# A nanobody against a Catalinimonas nucleotidyltransferase domain

The surface this nanobody covers lies mostly toward the C-terminal end of its target, a nucleotidyltransferase domain-containing protein from Catalinimonas. Helices, strands and the chain's tail meet there, presenting a mixture of aromatic, aliphatic and polar side chains. All structures and outcomes described here are computed predictions, untested by experiment.

Target sequence: MKIHNNIPQQVKEAVLALDSEAEVVLFGSQARGDSHEESDWDFLIISDKLAQKEEKRRLRSVLLDMELQDEVIISQIVMTPNEWKRSTGMPLYEEITNEGQWV

Starting nanobody sequence: QVQLVESGGGLVQAGGSLRLSCAASGRLFDLLVMAWFRQAPGKEREFVAAVKGAGKTDYADSVKGRFTISRDNAKNTVFLQMNSLKPEDTAVYYCAAGRLGGNYDWRGYYDYWGQGTQVTVSS

This is the structural model for those sequences.
């Protein structure tokens, strides 16, 4: 029995199945440890492949299946490595580099 | 994988200063928490300082006010500026990197370690 859902690990595995070069970062209240029962699971996914329109749809579909199975809400932001680098100085970049957990 | 290489160690007189550098290989350096640890002969490895990707820092009490950790994300490098050195600071200094995040305990597990650089402070 899992004492707790391993949502970050499941998301990582699902993402890597679509793009083995992708990186997954958990952020938000789940990464900070101040989540409540209704809190989203927020992920940044860094991938050139999954940033493409059709691949984003495939990713969303896989994550929807997980949401239904585990009864959670999974929210994702997908960026290319270059988009991530260009986000330096933005609030999201500050949040993720201070509070995120690279899965 | 991340490889870490320290430099800048050496012999210095008490009261002196020394600057350590750690070069990191790999991608997405800004997502790593970077840290310095040290180990004196016959003692356990101990935490010295850490810096998160956006620059937030933490220090062991024994070095606060004397040591400054910093990073250059463009060059994949972390530094430890050590001022007002004491003989008690003599140790092998190790660079470490971890996938830690948030307000997590800086003593968490670190994934990658360098080989260390010797710092010797003479009386």
């Amino acid at each position: 029995m899992k004492i707790h859902n391993n949502i970050p690990q499941q998301v990582k595995e699902a993402v890597l199945a679509l793009d083995s070069e992708a990186e997954v970062v958990l952020f938000g209240s789940q990464a900070r440890g101040d989540s409540h029962e209704e809190s989203d699971w927020d992920f940044l996914i860094i991938s050139d492949k999954l940033a493409q329109k059709e691949e984003k749809r495939r990713l969303r579909s896989v994550l929807l299946d997980m949401e239904l199975q585990d009864e959670v809400i999974i929210s994702q932001i997908v960026m290319t490595p270059n988009e991530w680098k260009r986000s330096t100085g933005m609030p999201l970049y500050e949040e993720i580099t201070n509070e995120g957990q690279w899965v | 994988q991340v490889q870490l290489v320290e430099s800048g160690g050496g012999l210095v007189q008490a009261g002196g200063s020394l600057r350590l550098s750690c070069a990191a290989s790999g991608r997405l350096f800004d997502l790593l928490v970077m840290a310095w640890f040290r180990q004196a002969p016959g003692k356990e490895r101990e935490f010295v300082a850490a810096v998160k990707g956006a620059g937030k820092t933490d220090y062991a009490d024994s070095v606060k006010g004397r040591f400054t950790i910093s990073r250059d994300n463009a060059k994949n490098t972390v530094f430890l500026q050590m001022n007002s050195l004491k003989p008690e600071d003599t140790a092998v200094y190790y660079c470490a990197a971890g996938r830690l995040g948030g307000n997590y305990d800086w003593r968490g597990y670190y994934d990658y370690w360098g080989q260390g650089t010797q710092v010797t402070v003479s009386s």

Residues are numbered sequentially along each chain, without an antibody numbering scheme. Every swap is in the binder, and each candidate is made from, and compared with, the best design so far.

At the start, the binder's CDR1 loop lies against target E23, I46, W84, Y93 and W102. CDR2 meets the helix carrying target T97 and N98, and CDR3 reaches the tail at target W102 and V103.

## The three binding loops

The first candidate, G53L in CDR2, is predicted to weaken binding greatly. Binder G53 only grazes target T97, and with leucine the nanobody can no longer be placed reliably on the target. A glycine with little contact may still matter, since it fits tight spaces and allows backbone angles that other residues resist.

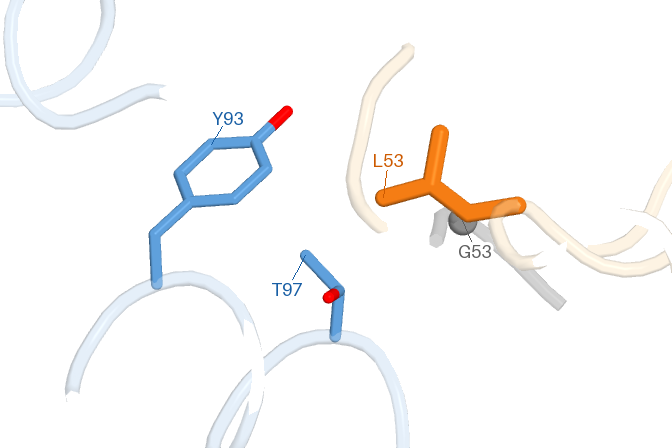
G53L beside target Y93 and T97, with the old side chain in gray, the new one in orange and target residues in blue. These views use one predicted model apiece and draw its polar contacts as dashes; a bond that most other predictions lack is treated as absent in the text.

With R99F in CDR3, computed binding goes down sharply. Binder R99 rests against target W102 and hydrogen-bonds to the backbone of target V103, although it sits near the positive charge of target K12. Phenylalanine removes that possible repulsion, but no dependable complex emerges. A long, flexible, positive side chain may suit this spot better than a rigid ring.

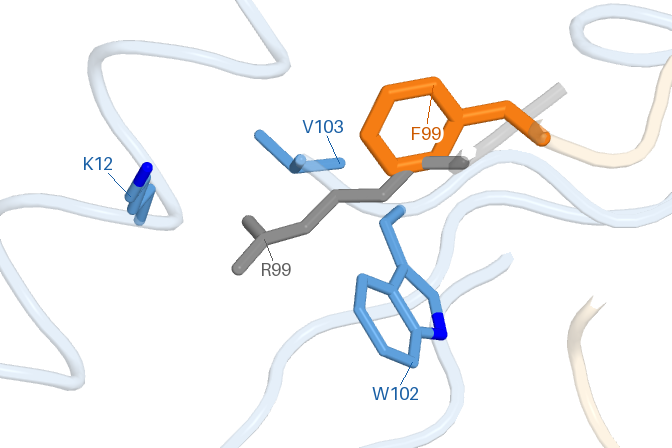
R99F with target K12, W102 and V103.

D30F, in CDR1, also brings a large drop in computed binding. Binder D30 nestles against target W84 and Y93 and hydrogen-bonds to both. Phenylalanine is bulkier and cannot accept those bonds, and the binding arrangement becomes uncertain. Tryptophan and tyrosine carry polar groups, so an aromatic patch does not always call for a hydrophobic partner.

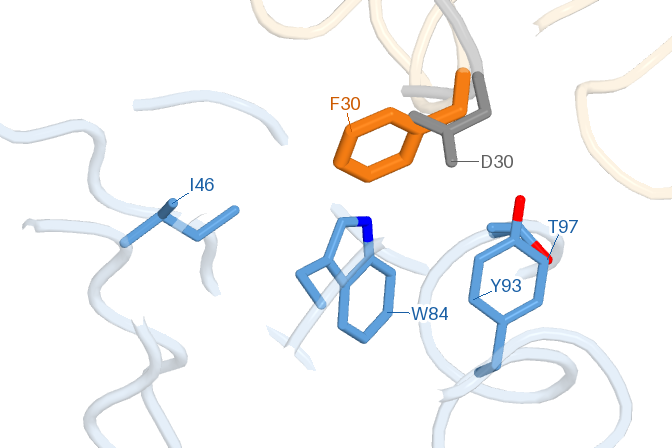
D30F among target I46, W84, Y93 and T97.

The pair L31Y+K52H is predicted to weaken binding severely. Binder L31 lies against target W84 and W102, while binder K52 touches target N98 and hydrogen-bonds to its backbone. The candidate has no trustworthy placement. Tyrosine could crowd the first site and histidine could fall short at the second, but their effects cannot be separated.

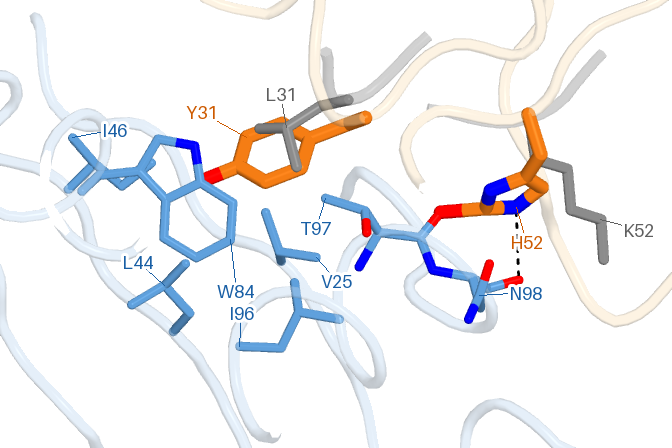
L31Y+K52H with target V25, L44, I46, W84, I96, T97 and N98.

Computed binding goes down with D30V. Valine touches target T97 but gives up aspartate's hydrogen bonds to target W84 and Y93. Binder L31 also shifts from target W84 toward I96 and T97, and binder R99 loses its bond to target V103. The polar contacts at position 30 appear to help position the surrounding loop.

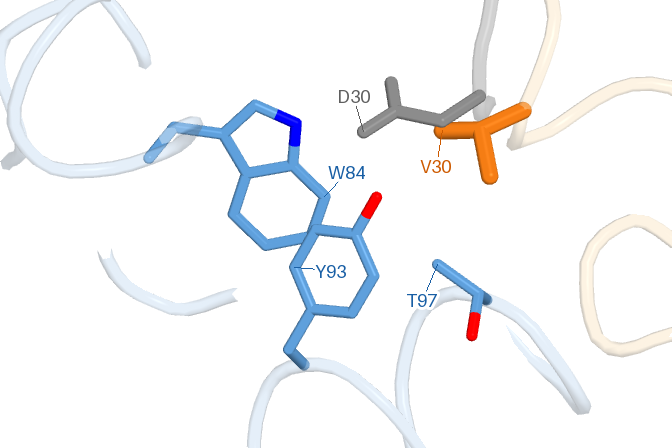
D30V beside target W84, Y93 and T97.

G53Q is predicted to weaken binding, though less than leucine at the same position. Glutamine, like glycine, only brushes target T97, while neighbouring binder K52 loses its contact and hydrogen bond with target N98. The added side chain seems to disturb CDR2 without offering anything in return.

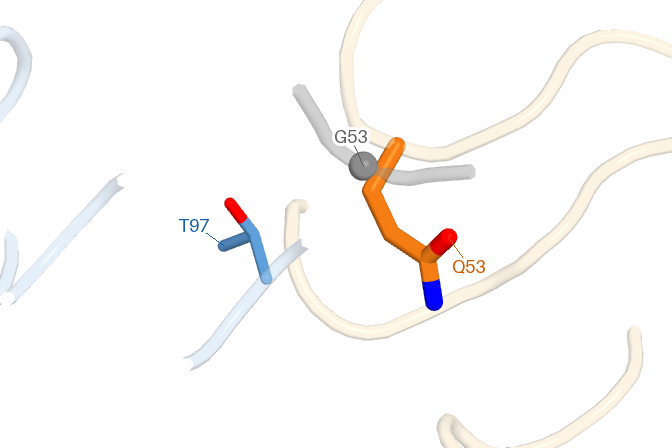
G53Q next to target T97.

## The aromatic patch and the neighbouring helix

With L28Y in CDR1, computed binding goes up. Tyrosine keeps leucine's contacts with target E23, I46 and W102 and also reaches target W84. Its broad ring probably covers more of the surface between the tryptophans. This candidate becomes the best design so far.

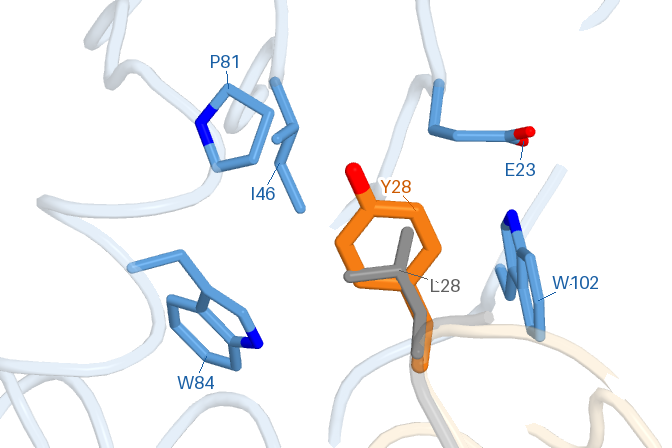
L28Y among target E23, I46, P81, W84 and W102.

K56N, in CDR2, is predicted to strengthen binding and is carried forward along with Y28. Lysine lies against target N98, whereas the shorter asparagine hardly reaches it. However, binder A54 now settles against target T97 and N98. The gain may come from letting the loop sit closer to the helix.

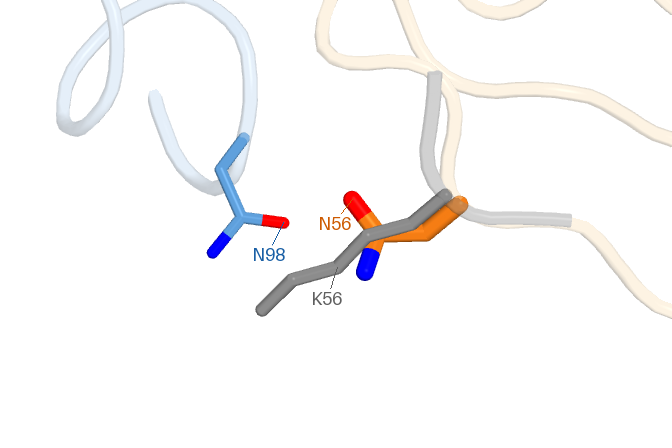
K56N beside target N98.

K52R makes computed binding go down. Arginine preserves the positive charge, but it loses lysine's hydrogen bond to the backbone of target N98 and only skims target T97 and N98. Charge alone is apparently insufficient, and the broad guanidinium group may fit less well than lysine's compact tip.

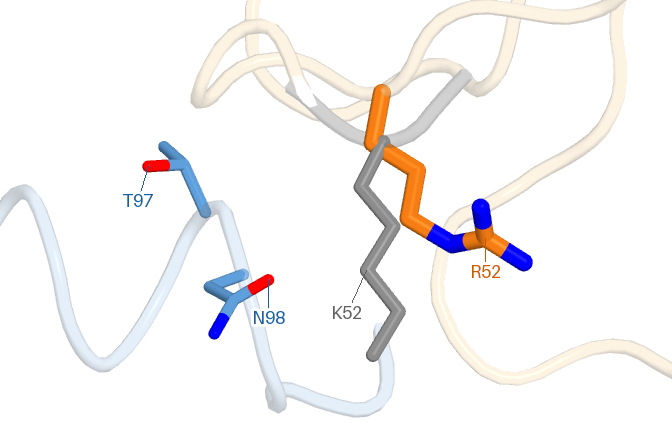
K52R with target T97 and N98.

Shortening the side chain with L31A is predicted to weaken binding greatly. Binder L31 contacts target W84 and W102, and with alanine the model finds no convincing way to dock the nanobody. A methyl group probably leaves too much of this hydrophobic space empty.

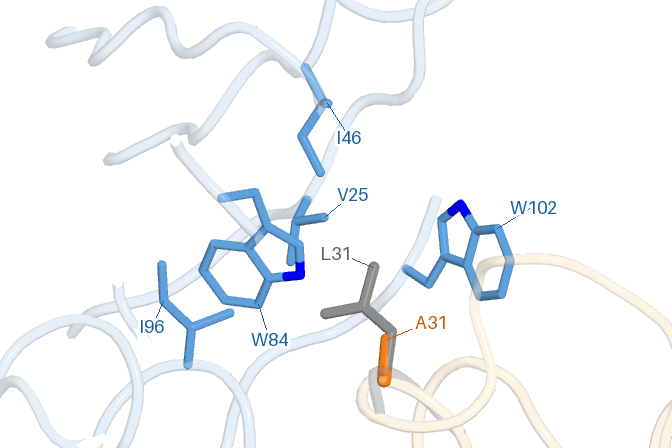
L31A laid onto the earlier design's pose, with target V25, I46, W84, I96 and W102.

L31V also sends computed binding steeply down, again leaving the complex poorly defined. Valine is hydrophobic, but it is shorter than leucine and branches next to the backbone. Together with the alanine result, this suggests that position 31 needs leucine's reach to meet the target's tryptophans.

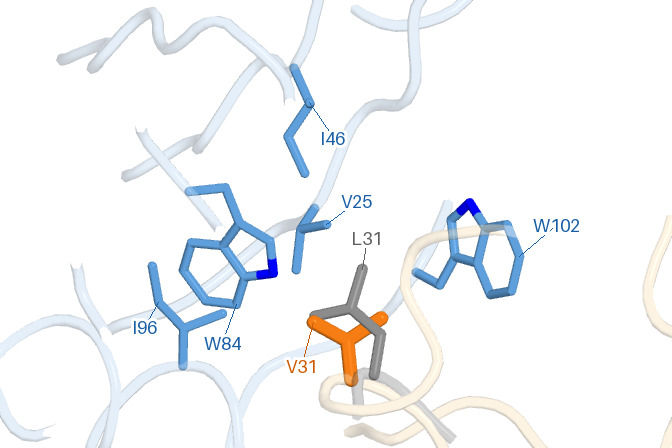
L31V among target V25, I46, W84, I96 and W102.

For Y28V+G53L, the predicted loss of binding is large, and no reliable arrangement is found. Valine removes the ring that spans target E23, I46, W84 and W102, while leucine adds bulk beside target T97. G53L alone caused a large drop earlier, so this candidate says little about valine at position 28.

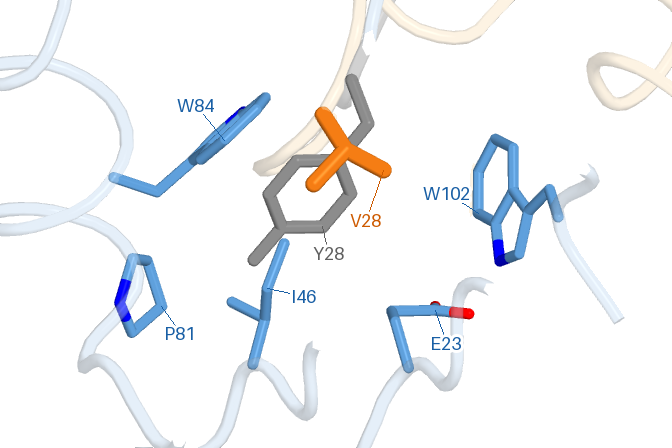
Y28V with target E23, I46, P81, W84 and W102.

Y28M+N103H is predicted to weaken binding. Methionine keeps the contacts with target E23, I46 and W102 but misses W84. In CDR3, binder N103 has no lasting contact, and histidine only grazes target R32.

Other contacts shift too. Binder D30 no longer rests against target W84, binder L31 trades target W102 for I96 and T97, and binder V2 reaches target W102. Loss of the tyrosine ring is a plausible cause, although histidine's share is unknown.

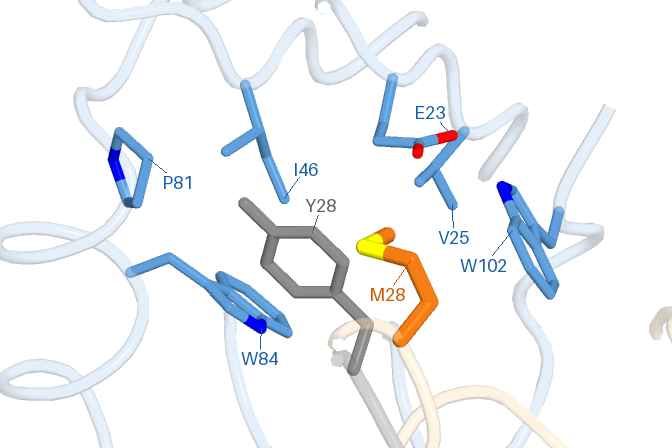
Y28M with target E23, V25, I46, P81, W84 and W102.

## CDR2 along the helix

Computed binding goes down with K52Q. Glutamine stays against target N98 and hydrogen-bonds to the backbones of both T97 and N98, while binder N103 gains a contact with target G33. These contacts do not explain the decline. Given the arginine result, lysine's particular combination of shape and charge may be what suits the site.

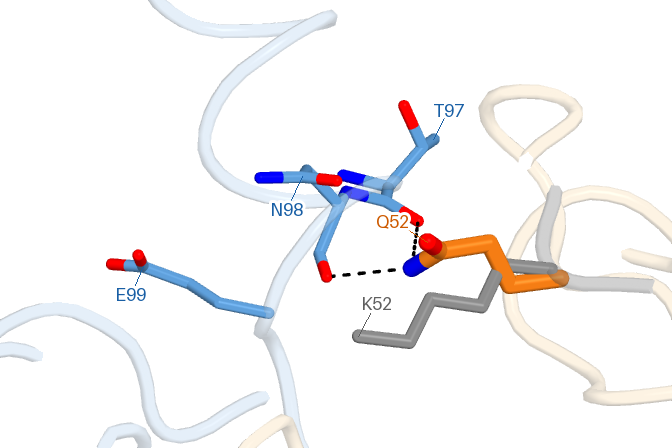
K52Q beside target T97, N98 and E99.

A54G+Y104A is predicted to strengthen binding, and both swaps join the best design so far. Binder A54 lies against target T97 and N98. Glycine instead hydrogen-bonds through its backbone to these residues, including a bond to the main chain of T97. The backbones of binder G55 and N56 gain bonds to target N98, and N56 now rests against it.

Position 104 in CDR3 makes no persistent target contact as either tyrosine or alanine. The new bonds suggest that CDR2 fits the helix more closely, but neither swap is tested alone, and Y104A could contribute indirectly.

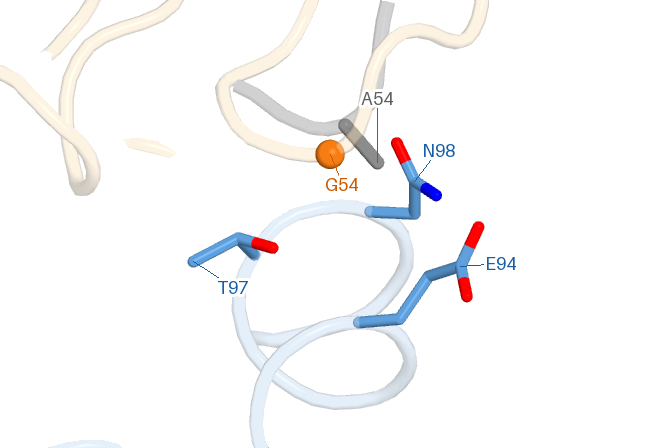
A54G with target E94, T97 and N98.

With G53S+L100F, computed binding goes far down and the nanobody's placement becomes unreliable. In the best design so far, binder G53 forms a backbone-to-backbone hydrogen bond with target T97. Binder L100, in CDR3, contacts target T97 and G100 and makes a similar bond with target W102. Serine might restrict CDR2, consistent with the earlier swaps at 53, or phenylalanine might crowd CDR3. This pair cannot distinguish the two.

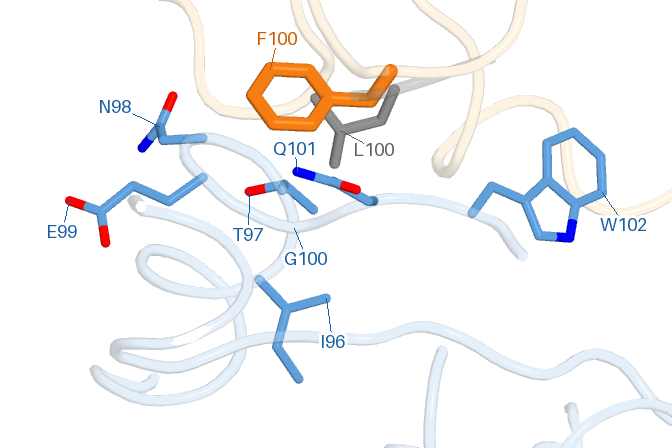
L100F beside the target stretch from I96 to W102.

## Around the tryptophans and the target's tail

L32P, in CDR1, is predicted to weaken binding sharply. Binder L32 leans on target W102, and the proline candidate yields no well-defined complex. Proline shortens the side chain, removes the backbone NH and restricts the main chain, so it may cost both the contact and the local shape.

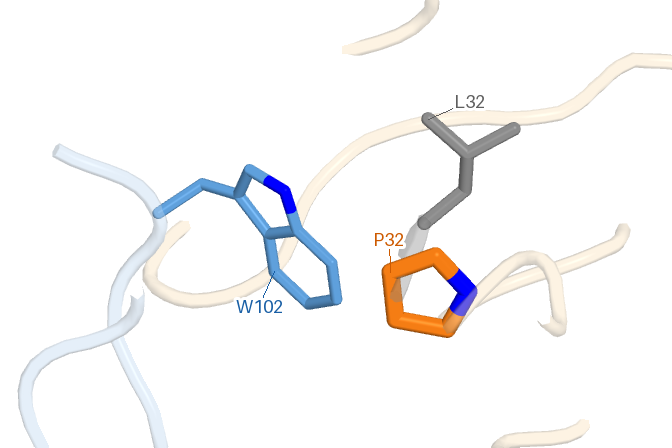
L32P next to target W102.

D30L lowers computed binding. Leucine still touches target Y93 but loses W84 and the hydrogen bonds to both residues. Binder G54 also loses its bond to the backbone of target T97. Leucine is close to aspartate in shape, which points to the polar group as the feature that phenylalanine, valine and leucine all lack.

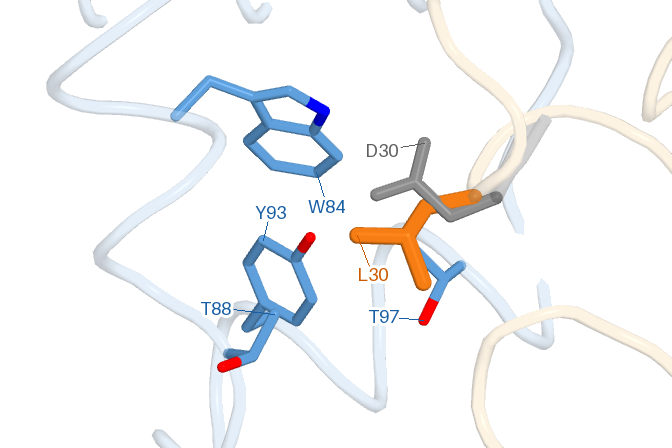
D30L with target W84, T88, Y93 and T97.

R99K leaves computed binding about the same, so arginine is retained. Lysine still lies against target W102 and near target K12, but lacks the hydrogen bond to the backbone of target V103. That bond therefore seems dispensable. Set beside R99F, the result suggests that a long, flexible, positive side chain matters more.

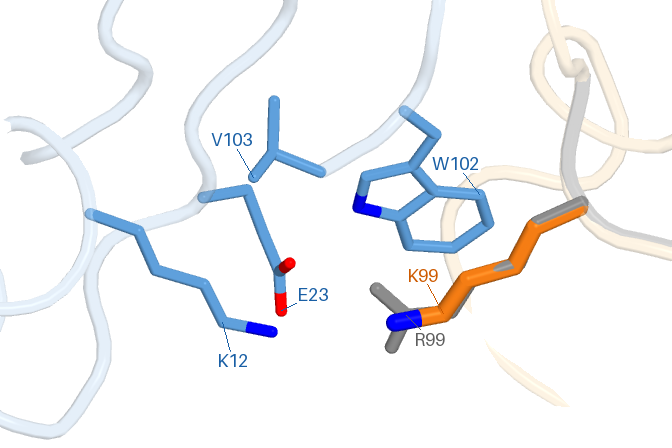
R99K with target K12, E23, W102 and V103.

## The assembled interface

The best design overall carries L28Y+A54G+K56N+Y104A. Its computed binding is far stronger than that of the starting nanobody, and its interface is predicted with confidence.

Final nanobody sequence: QVQLVESGGGLVQAGGSLRLSCAASGRYFDLLVMAWFRQAPGKEREFVAAVKGGGNTDYADSVKGRFTISRDNAKNTVFLQMNSLKPEDTAVYYCAAGRLGGNADWRGYYDYWGQGTQVTVSS

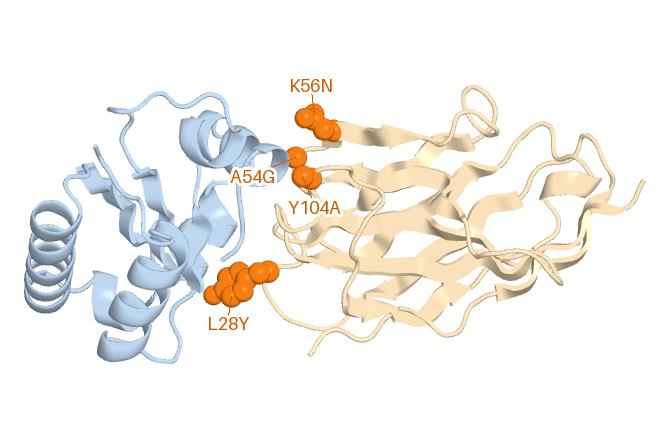
The whole final complex, with the target in pale blue, the binder in pale orange and side chains that differ from the start as orange spheres.

On the aromatic patch, the predictions favor tyrosine at binder position 28, spanning target E23, I46, W84 and W102, and aspartate at 30, hydrogen-bonding to target W84 and Y93. They also favor keeping binder L31, which finally contacts target V25 and W102, and binder L32, which adjoins target W102.

Along the helix at target T97 and N98, the predictions favor close backbone contact. Lysine at binder position 52, glycines at 53 to 55 and asparagine at 56 provide this, although G54 is supported only together with A104, and G55 is never varied. At the target's tail, either arginine or lysine serves at binder position 99. Binder L100 supplies a backbone bond to target W102, but its side chain is not tested alone.

The predictions argue against hydrophobic replacements at binder position 30, shorter side chains at 31, proline at 32, arginine or glutamine at 52, added bulk at 53 and phenylalanine at 99. Overall, they favor well-fitted side chains around the target's tryptophans and a compact, glycine-rich loop against its helix.